Designing a minibinder for a rhodanese domain-containing protein

The starting design is a helical minibinder of 93 residues that lays its second and third helices against a rhodanese domain-containing protein from Bacillota. Nothing here was measured: every structure and every effect on binding is a computed prediction.

The target sequence, possibly one domain of a larger protein: MKHKKIVFVCTGNTCRSPMAEAALKEELRKRKIRWYSVSSAGLRAKDGAPMSENSRRALQEAGIPVSETFASRRLTPKILSEAYAVVCMTEEQARLLAPAPNVTCMYALAGRDIPDPYGQGTDVYRATLRAIAECMPSVIRGLDIKNEK

The starting binder sequence: SLFEKAIKILEELVKKLPKRPGFRAFAKMLMAFYQEEFEKAEANGENSKEILKEMLENIREVLEELKEEKFDPKIVERLLKEIAKLEKEAEKQ

Structure prediction before any mutation:
Amino acid sequence: MKHKKIVFVCTGNTCRSPMAEAALKEELRKRKIRWYSVSSAGLRAKDGAPMSENSRRALQEAGIPVSETFASRRLTPKILSEAYAVVCMTEEQARLLAPAPNVTCMYALAGRDIPDPYGQGTDVYRATLRAIAECMPSVIRGLDIKNEK
Amino acid sequence: SLFEKAIKILEELVKKLPKRPGFRAFAKMLMAFYQEEFEKAEANGENSKEILKEMLENIREVLEELKEEKFDPKIVERLLKEIAKLEKEAEKQ
Repeated sequence: MKHKKIVFVCTGNTCRSPMAEAALKEELRKRKIRWYSVSSAGLRAKDGAPMSENSRRALQEAGIPVSETFASRRLTPKILSEAYAVVCMTEEQARLLAPAPNVTCMYALAGRDIPDPYGQGTDVYRATLRAIAECMPSVIRGLDIKNEK
Repeated sequence: SLFEKAIKILEELVKKLPKRPGFRAFAKMLMAFYQEEFEKAEANGENSKEILKEMLENIREVLEELKEEKFDPKIVERLLKEIAKLEKEAEKQ
């Protein structure tokens, strides 16, 4: 197994980064791009929490597969060191992880922060997922994700 | 303060990990993140006990991963003892 690991990071790993994980997995599948694994973690996550119901719903409505085994996890030194790229949802989060050479953010790759939808209604989660999905072509380009070789 | 002692542990880790760039970067991230979180809590008049406990948990995780990789066992064991002391003190606050 020689897959390059892409890890999306938000605070709790229940709202934003799970949707980014699912969205990039689906984009790579559509483009038939192999040799990358996509996962997510949280700066302040507890291990084992389910994805937010609103995030699950937004993904389902968009026709993006939802992992039945998703469980939140905290970002660790091992996850950070083994990743090909760590992509934070906001520029502020990425600044906290700099100067790690493999850390970037949605703002650097796609020109927009992904605000935290926590505590807000379903429409906010749908808009958040749309914003995330719209960023994925720029993420693929910015991380030099290739149909390998 | 307990926070300052935790920062000093992270500073020592940063100095001792030049050959472990991912671990060093993670230690630097913890320093910057928790400095900001403590400053925000003080500015808002909020209790920092839970922030401190979380910080110590993350430092412990770094040390346990270094122990698993058998990095400099004498330093790691000493720092684990220091973290355990800080964890006990944090519970008393």

On binder helix 2, F23 and F26 cover the target's P77, with F26 also reaching L75, T76 and L80. Binder M29 and F33 meet the target's L96, and E37 forms a salt bridge with the target's R44. On helix 3, binder E54 and E57 pair with the target's R44 and R74 respectively, while V62 rests on P77 and E65 hydrogen-bonds to the backbone of K78.

Every mutation is in the binder. Each variant is made from, and compared with, the best design so far, called the incumbent.

1. G22, on helix 2, only grazes the target's L80 and S81. Is complex formation predicted to be favoured or disfavoured by G to H at position 22?

Result: Favoured, and the variant becomes the incumbent. H22 lies against the target's L80, S81 and P101 and hydrogen-bonds to N102. Glycine has no side chain, so the ring probably fills unused space while offering a polar group to the neighbouring loop. Elsewhere, binder N58 gains a hydrogen bond to the target's R74, while binder F26 and F33 lose touch with L80 and L96 respectively.

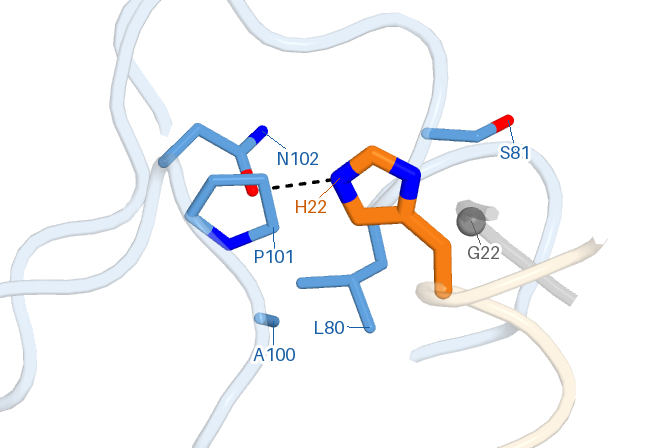
G to H at position 22 beside the target's L80, S81, P101 and N102, with the old residue gray, the new one orange and the target's residues blue. Dashes in these pictures mark polar contacts in a single prediction; the description keeps to bonds found in a majority of the models.

2. E57, on helix 3, forms a salt bridge with the target's R74. Does E to D at position 57 leave predicted binding intact?

Result: Yes, and it improves it, so D57 is carried forward. Aspartate keeps the negative charge on a shorter side chain, which now hardly reaches R74. The salt bridge is gone, and the contacts do not explain the gain.

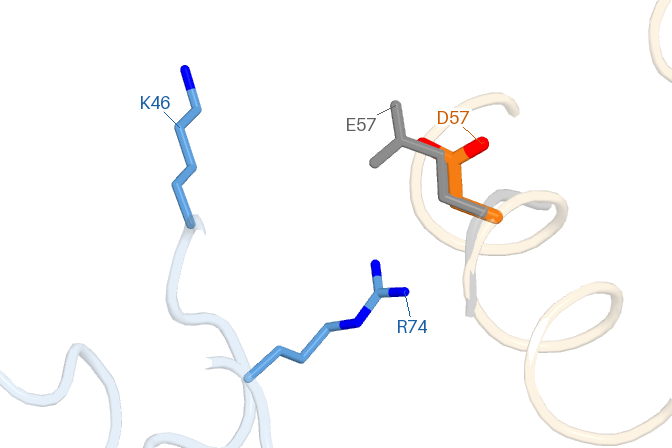
E to D at position 57, with the target's K46 and R74.

3. E54, on helix 3, forms a salt bridge with the target's R44. Briefly: what does E to S at position 54 do to predicted binding?

Result: It impairs it greatly, and the incumbent stays. S54 makes only a glancing contact with R44. In this design, the small neutral side chain apparently supplies nothing to replace the charge pair.

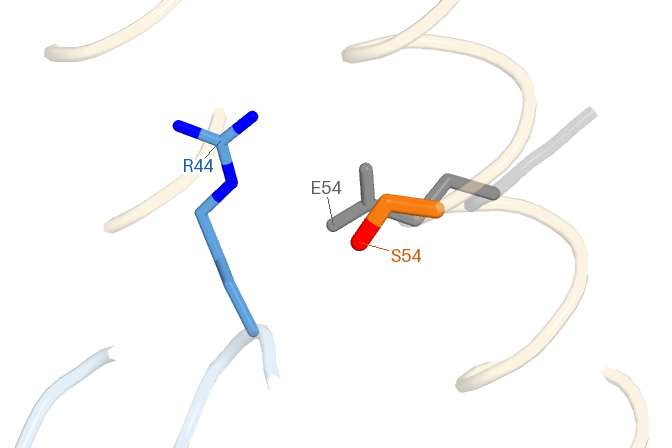
E to S at position 54, with the target's R44.

4. On helix 2, F26 rests on the target's L75, T76 and P77, and F33 on its R44. With F to I at position 26 and F to I at position 33, is the variant predicted to lose or gain affinity?

Result: It gains a great deal of predicted affinity, and both mutations are kept. I26 retains the old contacts and adds the target's L80, while I33 touches L43 and L96 as well as R44. Binder A25 shifts from the target's A100 to L97, and D57 pairs with R74. The smaller branched side chains may let the helix settle against this largely hydrophobic surface better than flat rings do. Since they arrive together, neither can be credited alone.

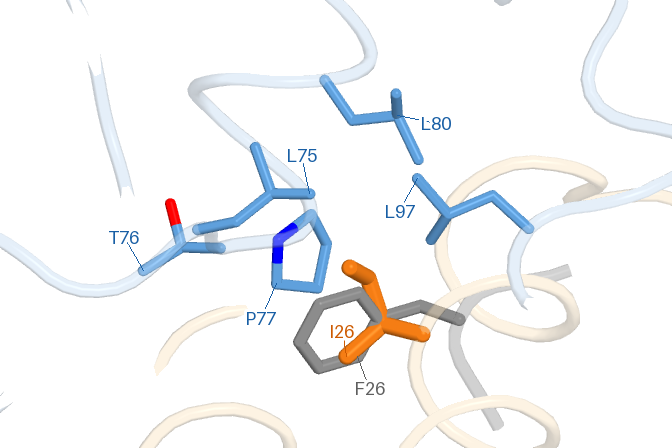
F to I at position 26, with the target's L75, T76, P77, L80 and L97.

5. N58, on helix 3, now only brushes the target's R74. With N to A at position 58, how does modelled binding compare with the incumbent's?

Result: The variant is predicted to bind more tightly and takes over as incumbent. A58 sits against R74. A methyl group may suit close packing with the arginine, and alanine also favours a helix more than asparagine does. The gain comes even though binder D57 loses its salt bridge and binder E61 moves near the target's like-charged D47.

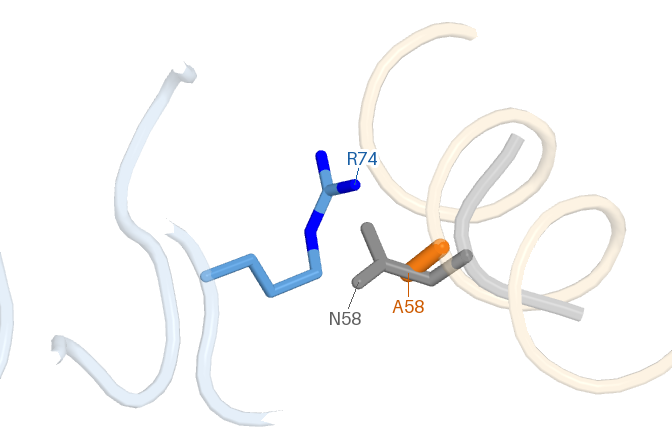
N to A at position 58, with the target's R74.

6. Q35, on helix 2, has no lasting contact with the target. Is complex formation expected to be favoured or disfavoured by Q to K at position 35?

Result: Neither; predicted formation is essentially unaffected, and the incumbent stays. K35 also stays clear of the target, so its charge presumably has nothing there to act on.

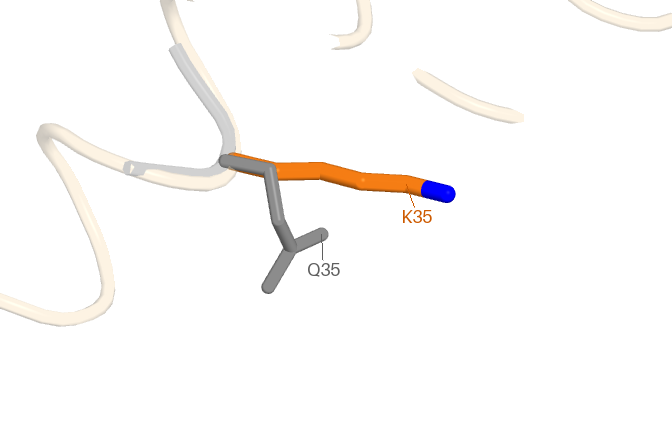
Q to K at position 35, with no target residue close enough to draw.

7. On helix 3, A58 sits against the target's R74, while E65 hydrogen-bonds to the target's T76 and the backbone of K78 and leans on K78. Do A to E at position 58 and E to D at position 65 leave predicted binding intact?

Result: No, they impair it severely, and both are dropped. E58 still touches R74 but forms no salt bridge. D65 loses the hydrogen bonds and only skims T76, P77 and K78. Aspartate may be too short for these partners, or glutamate too bulky at position 58; the variant cannot separate the two.

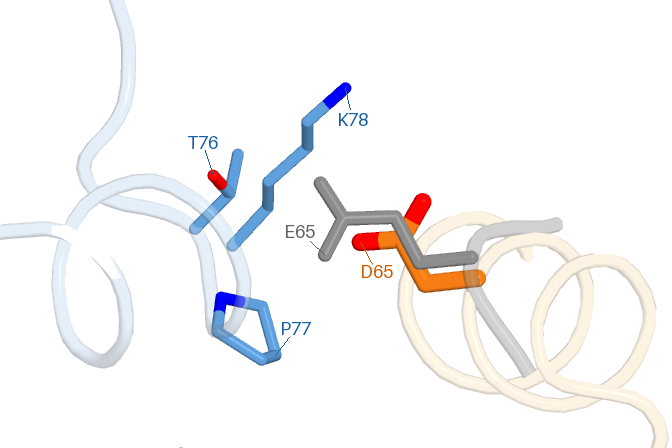
E to D at position 65, with the target's T76, P77 and K78.

8. I33, on helix 2, nestles among the target's L43, R44 and L96. In brief, what is the computed effect on binding of I to R at position 33?

Result: It impairs it greatly, so I33 stays. R33 still touches L96, but loses the packing with L43 and R44 and brings its positive charge close to R44. Repulsion and a poorer hydrophobic fit are the likely causes.

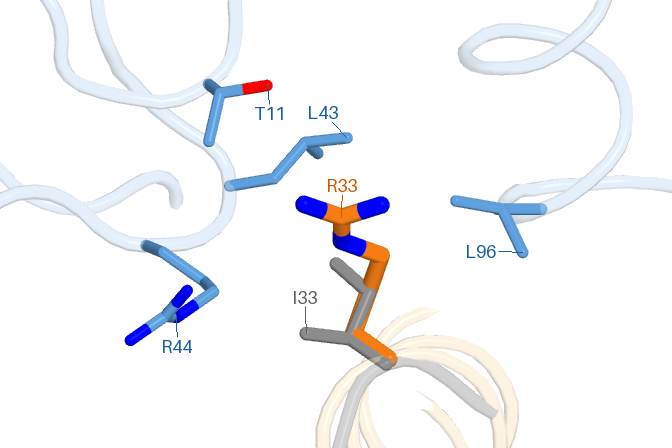
I to R at position 33, with the target's T11, L43, R44 and L96.

9. E54 still forms its salt bridge with the target's R44, in an incumbent that has since acquired I26, I33 and A58. Does E to S at position 54 now lose or gain predicted affinity?

Result: Neither gain nor loss to speak of, and E54 is retained. This time S54 hydrogen-bonds to R44, and binder Y34 also comes to rest against that arginine. These contacts, which do not appear in variant 3, may make up for the salt bridge. The same mutation can fare very differently as its surroundings change.

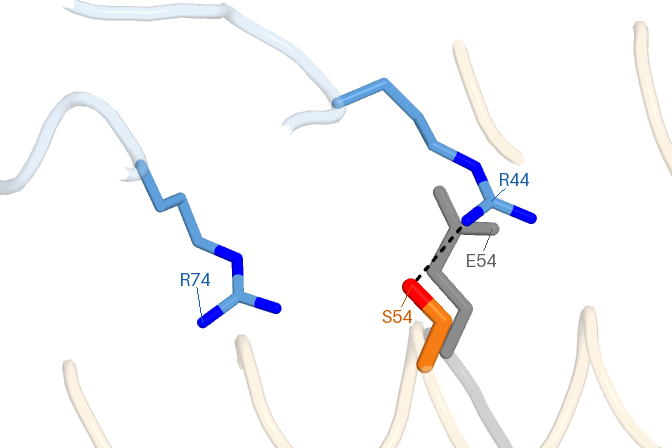
E to S at position 54, with the target's R44 and R74.

10. A32, on helix 2, is in faint contact with the target's L96, and E54 pairs with the target's R44. How does a variant with A to K at position 32 and E to S at position 54 bind in the model?

Result: It is predicted to bind much as the incumbent does, and neither mutation is kept. K32 lies along L96, S54 again hydrogen-bonds to R44, and binder Y34 and E50 also engage R44. Since S54 alone is neutral in variant 9, the lysine seems to add little despite its new contact.

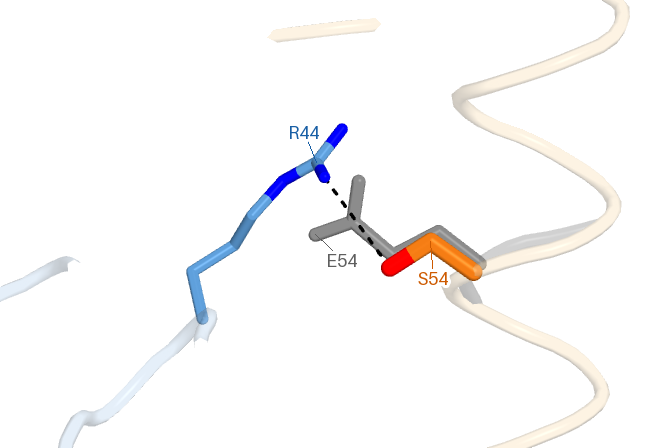
E to S at position 54, with the target's R44.

11. E11, on helix 1, makes no regular contact with the target. Does the model favour or disfavour complex formation after E to D at position 11?

Result: Neither, so the incumbent stands. D11 is likewise out of contact, and shortening an acid away from the interface probably changes little.

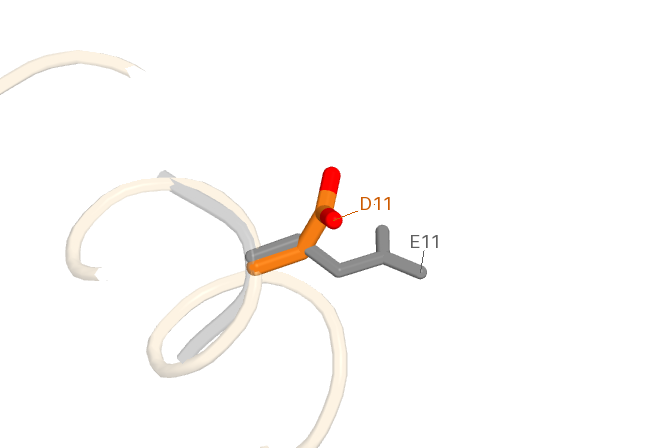
E to D at position 11, with no target residue near enough to show.

12. K53 is on helix 3 but does not consistently touch the target. Does K to E at position 53 leave predicted binding intact?

Result: Yes, essentially untouched, and K53 stays. E53 finds no target partner either, which likely explains why even a charge reversal is tolerated.

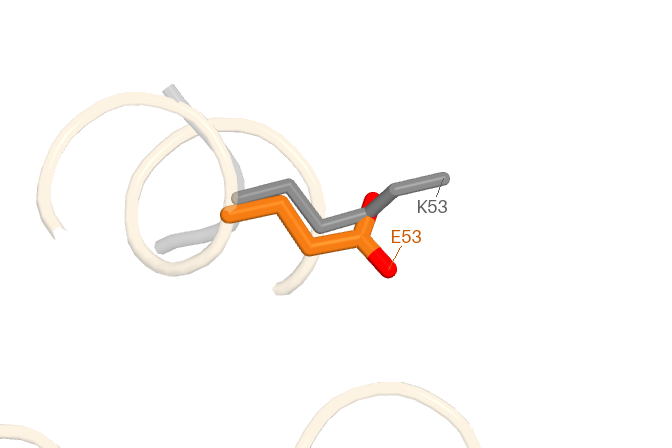
K to E at position 53, with no target residue within drawing range.

13. E61, on helix 3, forms a salt bridge with the target's R74 and rests on T76, but also lies near the negative D47. Briefly: how does E to K at position 61 affect predicted binding?

Result: No appreciable effect, and the incumbent stays. K61 gives up those contacts and sits near the like-charged R74, while binder D57 takes up a salt bridge with that arginine. With both an acid and a base nearby on the target, either charge may be a compromise.

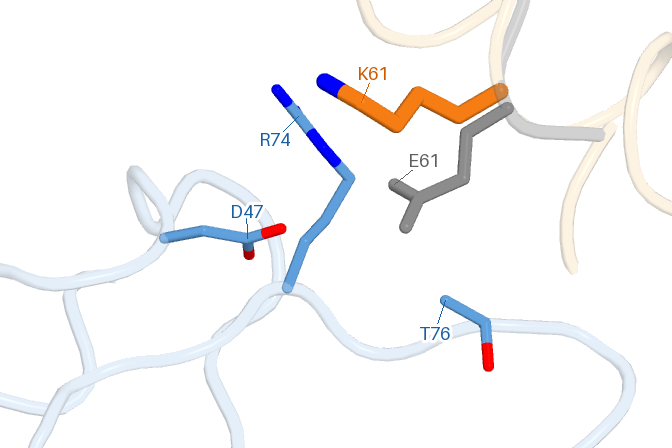
E to K at position 61, with the target's D47, R74 and T76.

14. Neither K28, on helix 2, nor E87, on helix 4, holds a stable contact with the target. Do K to L at position 28 and E to Q at position 87 lower or raise predicted affinity?

Result: There is no clear gain or loss, and neither is adopted. L28 only grazes the target's L96, A98 and P99, and Q87 stays out of contact. Binder H22 and R24 add contacts along the target's loop from P99 to P101, but these may be too peripheral to matter.

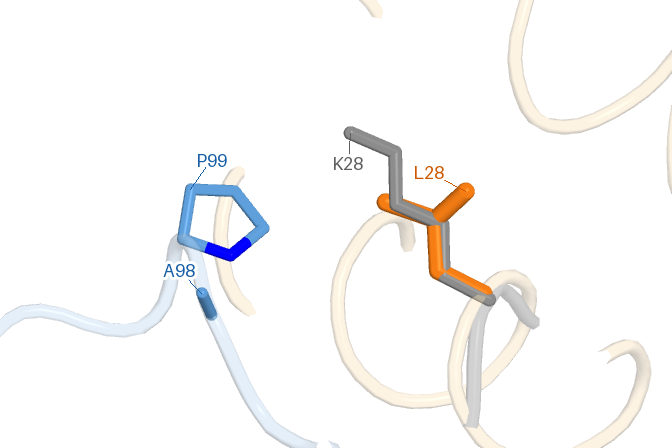
K to L at position 28, with the target's A98 and P99.

15. D57 is now only just in touch with the target's R74. With D to E at position 57, which restores the starting residue, how does modelled binding compare?

Result: It is predicted to be about the same, and D57 remains. E57 also hardly meets R74. The advantage of aspartate in variant 2 therefore seems to depend on the surrounding design.

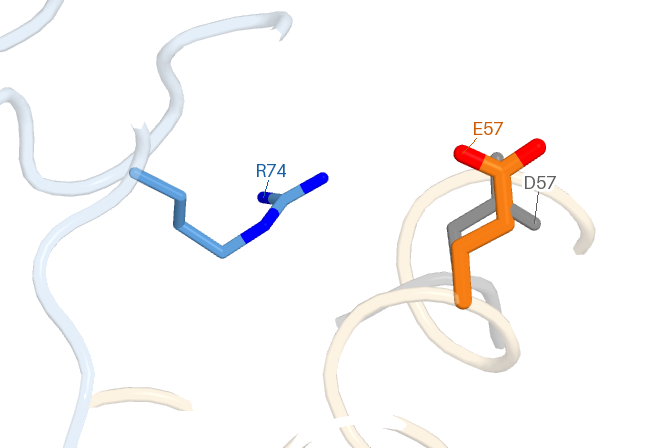
D to E at position 57, with the target's R74.

16. I26, on helix 2, spans the target's L75, T76, P77 and L80. Is complex formation predicted to be favoured or disfavoured by I to A at position 26?

Result: Strongly disfavoured, so I26 stays. A26 reaches only P77, probably leaving a gap in the hydrophobic patch. If isoleucine benefits from being smaller than phenylalanine, alanine takes the trimming too far.

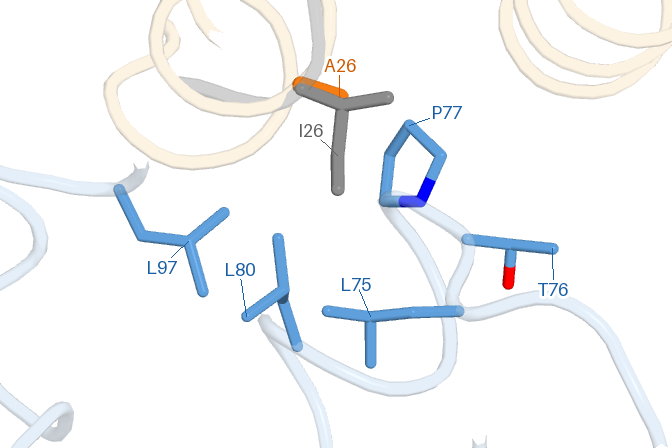
I to A at position 26, with the target's L75, T76, P77, L80 and L97.

The best design overall is variant 5, which carries H22, I26, I33, D57 and A58. It is predicted to bind far better than the starting design, and its interface is modelled with confidence.

The final binder sequence: SLFEKAIKILEELVKKLPKRPHFRAIAKMLMAIYQEEFEKAEANGENSKEILKEMLDAIREVLEELKEEKFDPKIVERLLKEIAKLEKEAEKQ

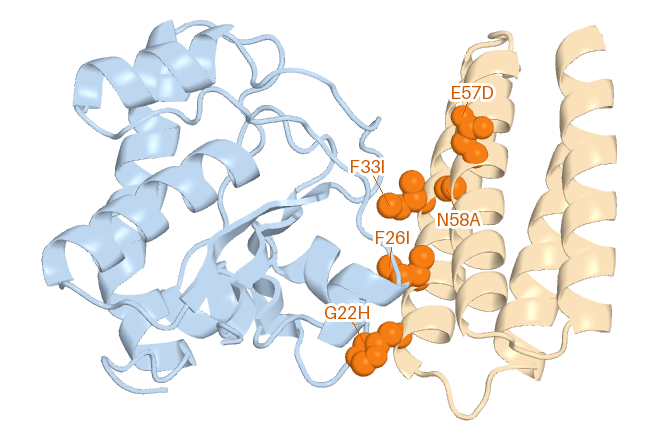
The whole final complex, with the target pale blue, the binder pale orange and the side chains that differ from the start as orange spheres.

What does this target want from a binder? The predictions favour medium-sized, branched hydrophobic side chains on helix 2: isoleucine at position 26 against the target's L75 to L80, and at position 33 against L43, R44 and L96. Binder F23, A25, M29 and V62 complete this surface, though they are never varied. At its edge, histidine is preferred to glycine at position 22, beside the target's L80 and S81, and alanine to asparagine at position 58, against R74.

Around this core, the favoured design offers the target's R44 acidic partners in E37 and E54, and uses the long side chain of E65 to hydrogen-bond to T76 and K78. Serine can stand in at position 54, but only in the later design, where it hydrogen-bonds to R44. Positions 57 and 61 tolerate the changes tried in the final design, and mutations away from the interface bring no predicted benefit. The predictions argue against a very small side chain at position 26, a positive charge at position 33, and the combination of glutamate at 58 with aspartate at 65.